# Editing a nanobody against a DUF3606 domain-containing protein

The target was a DUF3606 domain-containing protein from Sphingobium herbicidovorans.

Target sequence: MASLNFRPTDENRAPPIPRDIKHVSLTSDLEVQYWSQRLQTSRRQLEEAVDRVGHNVKAVADYLDRNR

Starting nanobody, numbered sequentially along the chain: QVQLVESGGGLVQAGDSLTLSCAASGRTDTTQYMGWFRQHPGKEREFVASIDVVLDKLYYADSVKGRFTISRDDVKNMVYLQMNSLKPEDTAVYYCAALVGLRSPLPVEGYNYWGQGTQVTVSS

Structure prediction before any mutation:
Amino acid sequence: MASLNFRPTDENRAPPIPRDIKHVSLTSDLEVQYWSQRLQTSRRQLEEAVDRVGHNVKAVADYLDRNR
Amino acid sequence: QVQLVESGGGLVQAGDSLTLSCAASGRTDTTQYMGWFRQHPGKEREFVASIDVVLDKLYYADSVKGRFTISRDDVKNMVYLQMNSLKPEDTAVYYCAALVGLRSPLPVEGYNYWGQGTQVTVSS
Repeated sequence: MASLNFRPTDENRAPPIPRDIKHVSLTSDLEVQYWSQRLQTSRRQLEEAVDRVGHNVKAVADYLDRNR
Repeated sequence: QVQLVESGGGLVQAGDSLTLSCAASGRTDTTQYMGWFRQHPGKEREFVASIDVVLDKLYYADSVKGRFTISRDDVKNMVYLQMNSLKPEDTAVYYCAALVGLRSPLPVEGYNYWGQGTQVTVSS
């Protein structure tokens, strides 16, 4: 069993789902908001992750898990 | 916008194995999680297993961990639940579910698309 640390969000307040959910793009504030919530991290940590391991969502998530 | 159809349910003996299938169609490209829930007679639906289809991470309820395996075939848009070492207490209607959006994937309220259910009956 695994517990997900994902806060419930109201659908009306959630950022839109990106068209490409396999790659982490941070070019707009909405994209940063989406990925910060989806991966439960900060903008700073997302930018660090993308800089270090690229945009692949699995690679980013693995990086974030290693650096908690 | 997602349609889900379960199959593979039936009557089996305790100790048997059974594999459930869930065929997904429609707008499946934005689905975040797919999972299985079950409903025992007179009770509410409970979480069984799920897969984060973006990160390929798997989650299981304690009561099924080690006995059930969730898997996915991306090409066919299928999700499977392989159930081994079945017990009478596994008797339930099993539902396939999909989550689209930023929602919590463990509680039933997080899933917004559901199949019709398939009955699994395990006799002693």

All structures and binding effects described here were predicted by computation, not measured.

## G101P

The binder's G101, in CDR3, only grazed the target's I17. With G101P, the predicted association with the target deteriorated, and the parent was kept. The variant could not be placed on the target with confidence. Proline restricts the backbone and adds bulk, either of which may have disturbed a loop shaped around glycine.

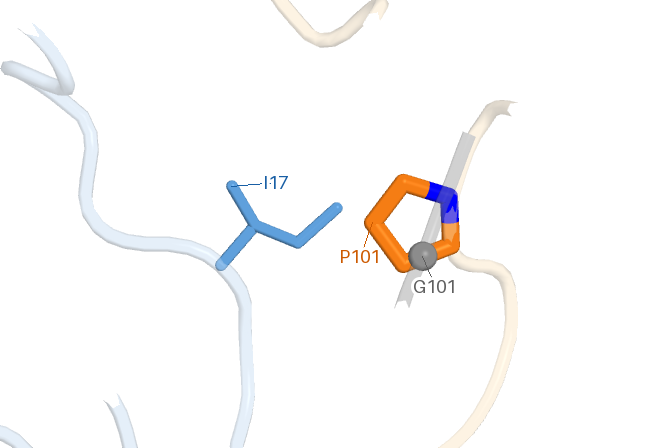
G101P overlaid on the parent's pose near the target's I17, with the old residue in gray, the new one in orange and target residues in blue. In every panel, a dashed line is a polar contact in that particular model; the text counts only contacts that most of the models share.

## L102F

The binder's L102, also in CDR3, packed against the target's A14, P15, Y34, Q37 and R38, and its backbone hydrogen-bonded to the target's T9. As modelled, L102F was a loss for binding and was dropped. No reliable pose emerged. Phenylalanine is hydrophobic like leucine, but its larger, flat ring may not have fitted among so many neighbours.

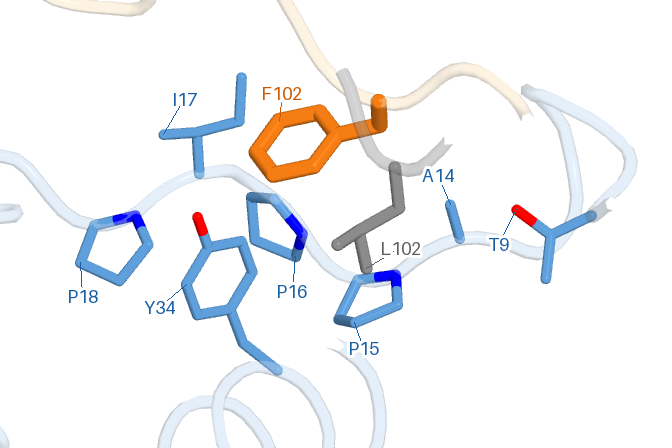
L102F overlaid on the parent's pose, among target residues including T9, A14, P15 and Y34.

## V100I

The binder's V100, in CDR3, made only marginal contact with the target's I17. For predicted complex formation, V100I made essentially no difference, so the parent stayed. Isoleucine touched I17 just as lightly, while the pose shifted and the binder's L102 lost contact with the target's A14. The extra carbon apparently found little to pack against.

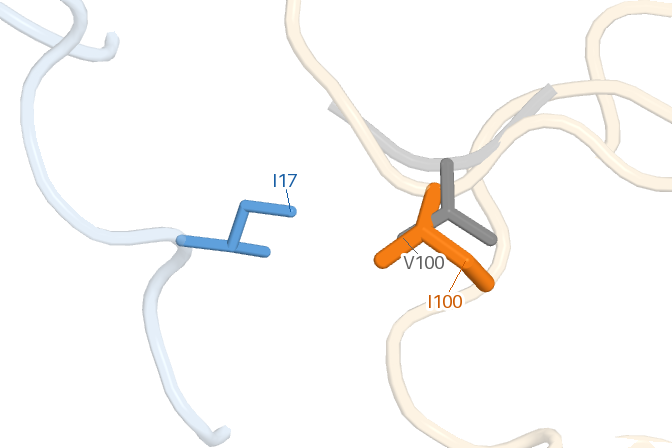
V100I beside the target's I17.

## Q32N

The binder's Q32, in CDR1, hydrogen-bonded to the helical target residues Y34 and R38. The outcome of Q32N was a gain in predicted binding, and this variant became the parent.

Asparagine kept both hydrogen bonds and also packed against R38. The pose shifted, and the binder's L102 again left the target's A14. An amide one carbon shorter may have let the loop sit more snugly against the helix.

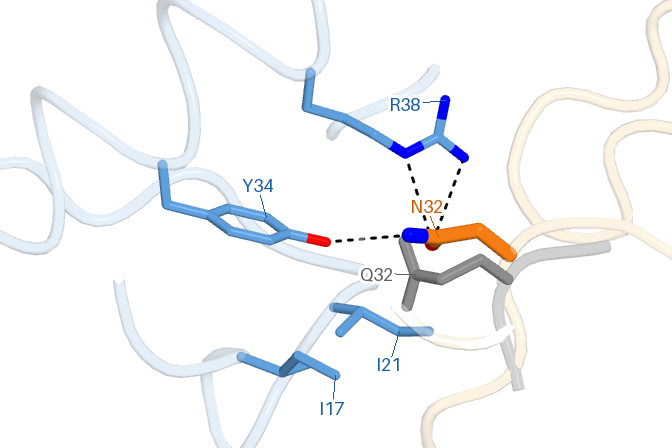
Q32N with the target's I17, I21, Y34 and R38.

## L55Y

The binder's L55, in CDR2, rested against V57 and A61 on a target helix. Relative to the parent, L55Y made the nanobody a far poorer predicted binder, and it was discarded. Its position on the target became uncertain. Valine and alanine offer a small nonpolar patch, which probably accommodated leucine more easily than a long ring ending in a hydroxyl.

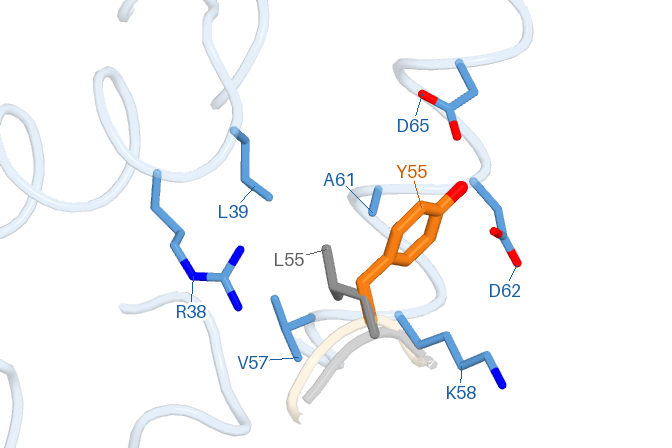
L55Y overlaid on the parent's pose, near target residues including V57, K58 and A61.

## L102F with N32 present

In the parent carrying N32, the binder's L102 packed against the target's P15, Y34, Q37 and R38. Predicted affinity after L102F stood far below that of the parent, so leucine stayed. Once more there was no trustworthy pose. Seeing this in two backgrounds strengthened the inference that the site suited leucine's shape better than phenylalanine's.

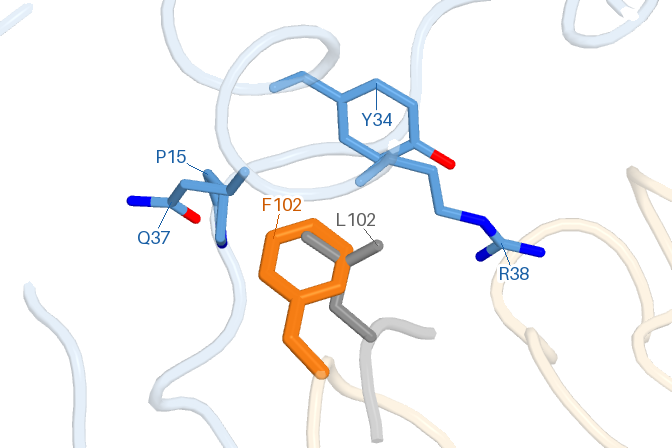
L102F with the target's P15, Y34, Q37 and R38.

## T30L

The binder's T30, in CDR1, packed against I17 in a target loop. With T30L, the modelled association improved greatly, and the edit was carried forward.

Leucine packed against the same residue, so the gain did not come from a new partner. A likely reason was a better chemical match: threonine brings a hydroxyl that is costly to bury, whereas leucine offers isoleucine a larger, wholly nonpolar surface.

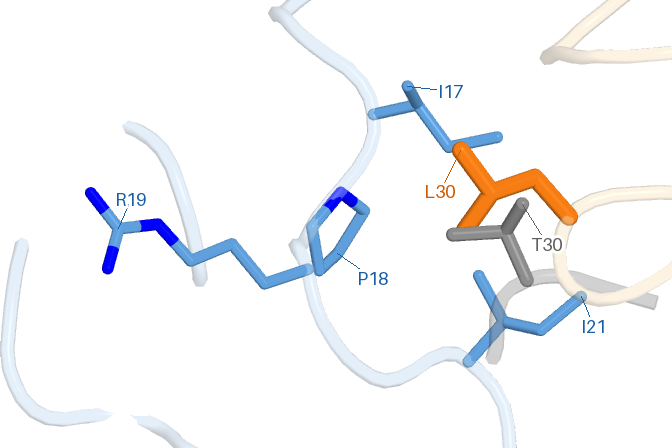
T30L with the target's I17, P18, R19 and I21.

## R103G

The binder's R103, in CDR3, formed a salt bridge with the target's E11. By the prediction, R103G was a gain for binding, and it joined Q32N and T30L in the parent.

Glycine gave up the salt bridge and made no stable contact with the target, so the contacts did not explain the gain. Possibly the charge pair was worth little, as exposed ones often are, and glycine let the loop beside the binder's L102 relax.

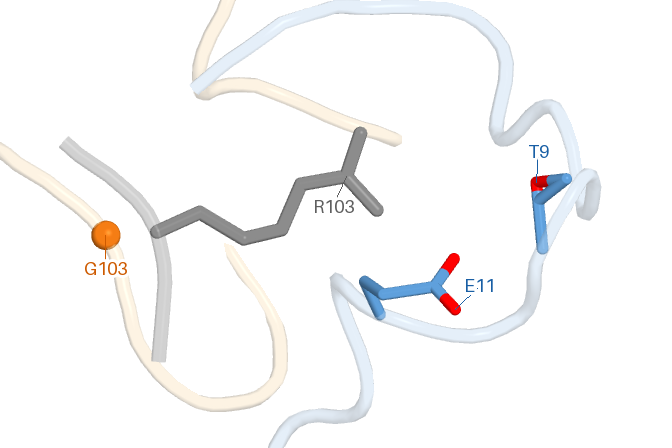
R103G with the target's T9 and E11.

## N32Q

The binder's N32 hydrogen-bonded to the target's Y34 and R38 and packed against R38. N32Q, which restored the starting residue, brought a large loss in predicted complex formation, and asparagine was retained.

Glutamine made the same contacts, but the binder's neighbouring Y33 lost its hydrogen bond to the target's R38. The longer side chain may have crowded that arrangement. Q32 and the Y33 bond had coexisted in the starting design, so this effect seemed to depend on the other edits now present.

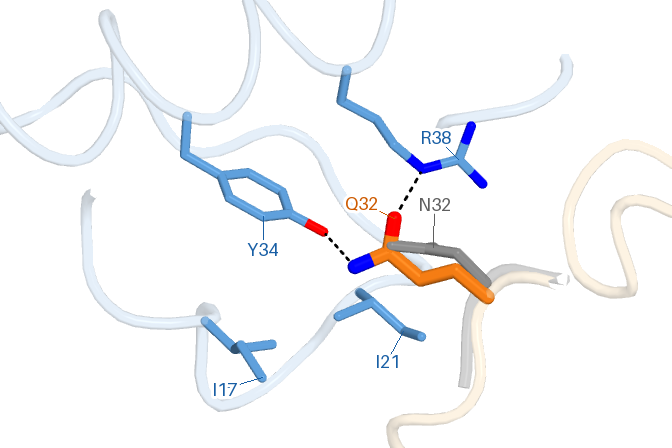
N32Q with the target's I17, I21, Y34 and R38.

## L55D

In this parent, the binder's L55 packed against the target's V57, K58 and A61. The outcome of L55D was a large loss of predicted binding, and the parent was unchanged. No dependable pose was found. Although the target's K58 offered a positive charge nearby, aspartate probably sacrificed nonpolar packing and put a charge against valine and alanine. Together with L55Y, this suggested that both size and hydrophobicity mattered here.

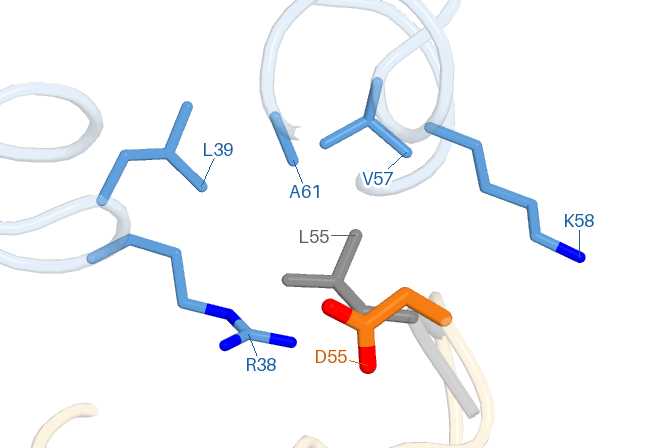
L55D overlaid on the parent's pose, near target residues including V57, K58 and A61.

## D56F

The binder's D56, in CDR2, formed a salt bridge with the target's K58. Relative to the parent, D56F gave a roughly equivalent predicted binder and was not adopted. Phenylalanine packed against K58 instead. Lysine has a hydrocarbon stem beneath its charged tip, so packing may have compensated for the lost charge pair, or neither contact may have mattered much.

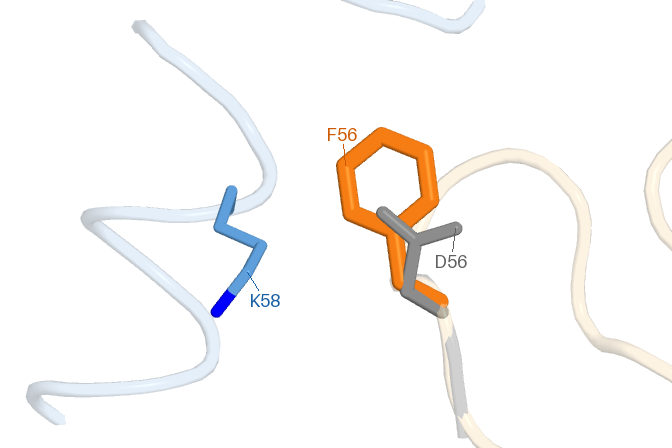
D56F beside the target's K58.

## L58T

The binder's L58, in CDR2, had no lasting contact with the target. Computed affinity after L58T stood about level with that of the parent, which was kept. Threonine made no lasting contact either. A smaller, more polar side chain presumably mattered little because the position lay outside the interface.

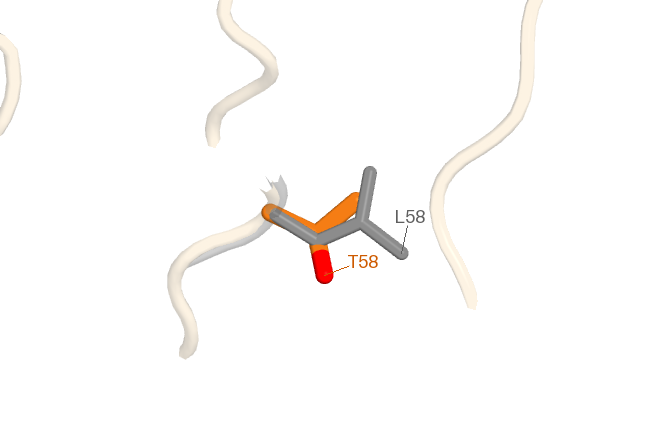
L58T, with no target residue close enough to be drawn.

## G101T

The binder's G101 still only brushed the target's I17. With G101T, the predicted association deteriorated sharply, and glycine stayed. As with proline, the complex could not be modelled with confidence.

Two chemically different replacements had now been unfavorable at a position with almost no contact. Glycine may have allowed a backbone turn, or a close approach, that positioned the binder's L102. A residue can matter to an interface while hardly touching the target.

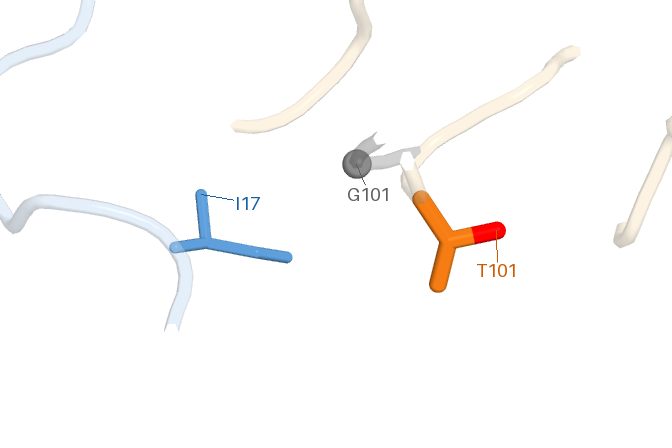
G101T overlaid on the parent's pose, near the target's I17.

## N32Y

The binder's N32 held its hydrogen bonds to the target's Y34 and R38, along with its packing against R38. As computed, N32Y was a large loss for binding and was set aside. The variant had no well-defined pose. Tyrosine can form hydrogen bonds, but its hydroxyl lies much farther from the backbone than asparagine's amide. Along with the glutamine results, this pointed to a site with room for only a short side chain.

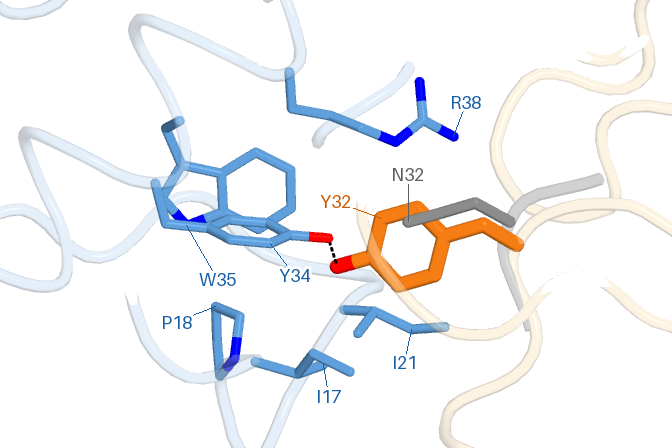
N32Y among target residues including I17, I21, Y34, W35 and R38.

## D56E

The binder's D56 was paired with the target's K58 in a salt bridge. D56E had no appreciable consequence for predicted complex formation, and aspartate remained. Glutamate formed the same salt bridge. The flexible lysine could probably adjust to an acid one carbon longer, in contrast to the sensitivity to length at binder position 32.

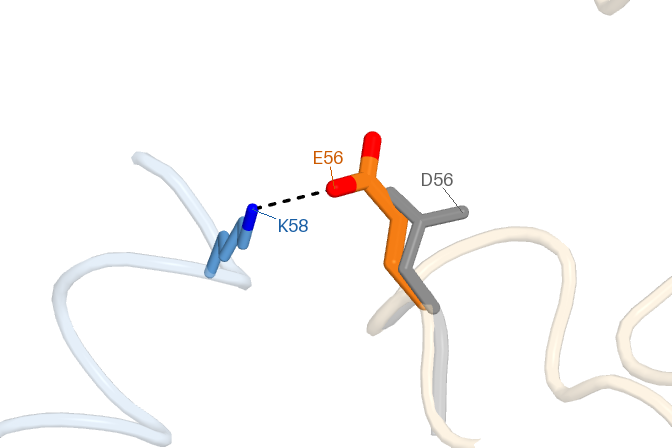
D56E beside the target's K58.

## D29H

The binder's D29, in CDR1, lay in slight contact with the target's I21. The outcome of D29H was no real change in predicted binding, so it was not carried forward. Histidine grazed the target's R19 as well as I21. Such glancing contacts were probably too weak for the change in charge and shape to count.

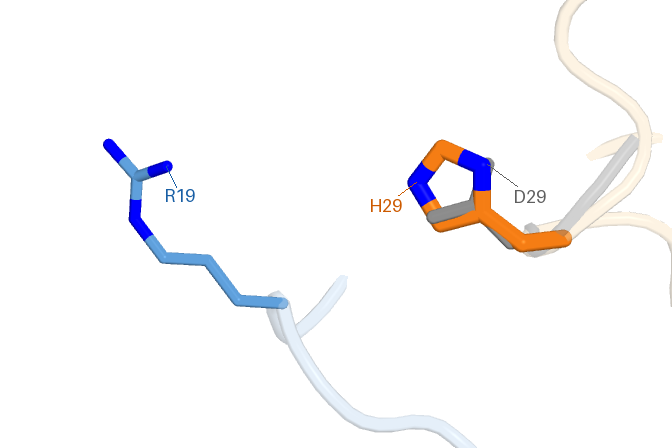
D29H near the target's R19.

## D56Q

The parent still had the salt bridge between its D56 and the target's K58. Relative to that parent, D56Q left the nanobody about as good a predicted binder, and the edit was not kept. Glutamine hydrogen-bonded to K58. Acidic, neutral polar and aromatic residues had all fared similarly here, which suggested that the negative charge was dispensable.

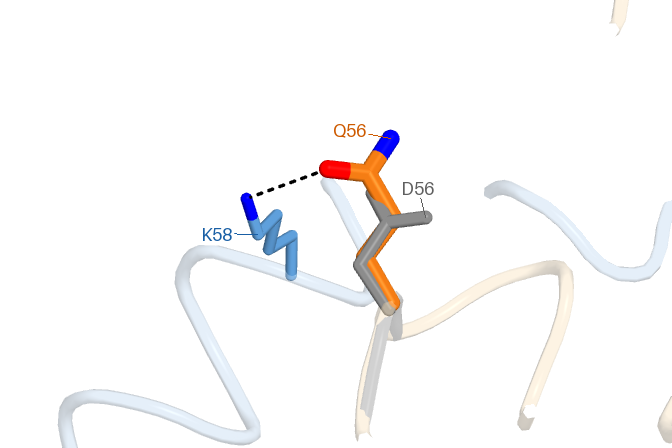
D56Q beside the target's K58.

## D52V

The binder's D52, in CDR2, formed a salt bridge with the target's R38. Predicted affinity after D52V stood far below that of the parent, and aspartate was kept. No convincing pose remained.

Valine cannot pair with arginine's charge. The binder's N32, Y33 and L102 also converged on the target's R38, so D52 may have held a central side chain in place and offset its charge. With only one replacement tried, that role could not be separated from an effect on the shape of CDR2.

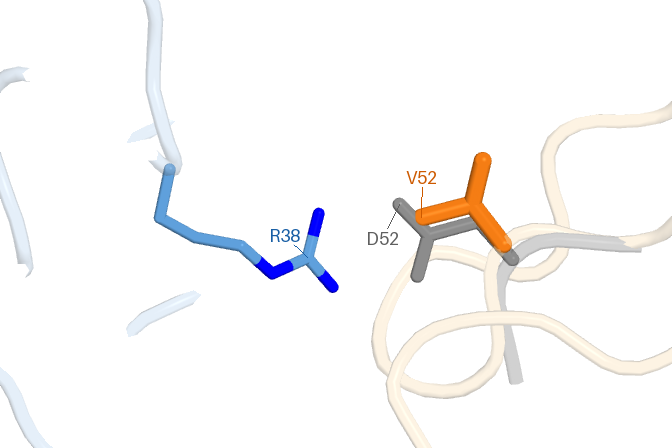
D52V overlaid on the parent's pose, near the target's R38.

## The resulting design

The best design carried T30L, Q32N and R103G. It was predicted to bind far better than the starting nanobody, and its interface was modelled with confidence.

Final sequence: QVQLVESGGGLVQAGDSLTLSCAASGRTDLTNYMGWFRQHPGKEREFVASIDVVLDKLYYADSVKGRFTISRDDVKNMVYLQMNSLKPEDTAVYYCAALVGLGSPLPVEGYNYWGQGTQVTVSS

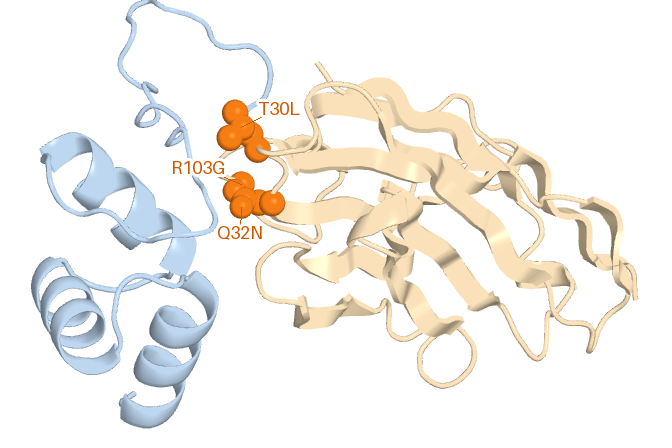
The whole final complex, with the target in pale blue, the binder in pale orange and the side chains that differ from the start as orange spheres.

## What this target wants from a binder

The predictions favored an interface centred on the target's R38 and Y34. This meant a short amide, asparagine, at binder position 32 to hydrogen-bond to both, and aspartate at 52 to pair with R38. The binder's Y33 added another hydrogen bond to R38, though it was never edited.

Around that centre, the predictions favored three binder leucines: L30 against the target's I17, L55 against its V57, K58 and A61, and L102 against its P15, Y34, Q37 and R38. Glycine was preferred at binder positions 101 and 103, perhaps for the shape it allowed CDR3 to take.

Salt bridges differed in their apparent value. The one to the target's R38 seemed important, the one to K58 was replaceable, and the one to E11 was lost in a variant with better predicted binding. Binder positions 29, 56, 58 and 100 tolerated the edits tried. The binder's V54, against the target's I21, and its K57, paired with the target's D65, went untested.

On these predictions, the binder edits to avoid were aromatic rings at 32, 55 and 102, the longer amide at 32, an acid at 55, proline or threonine at 101, and valine in place of the acid at 52.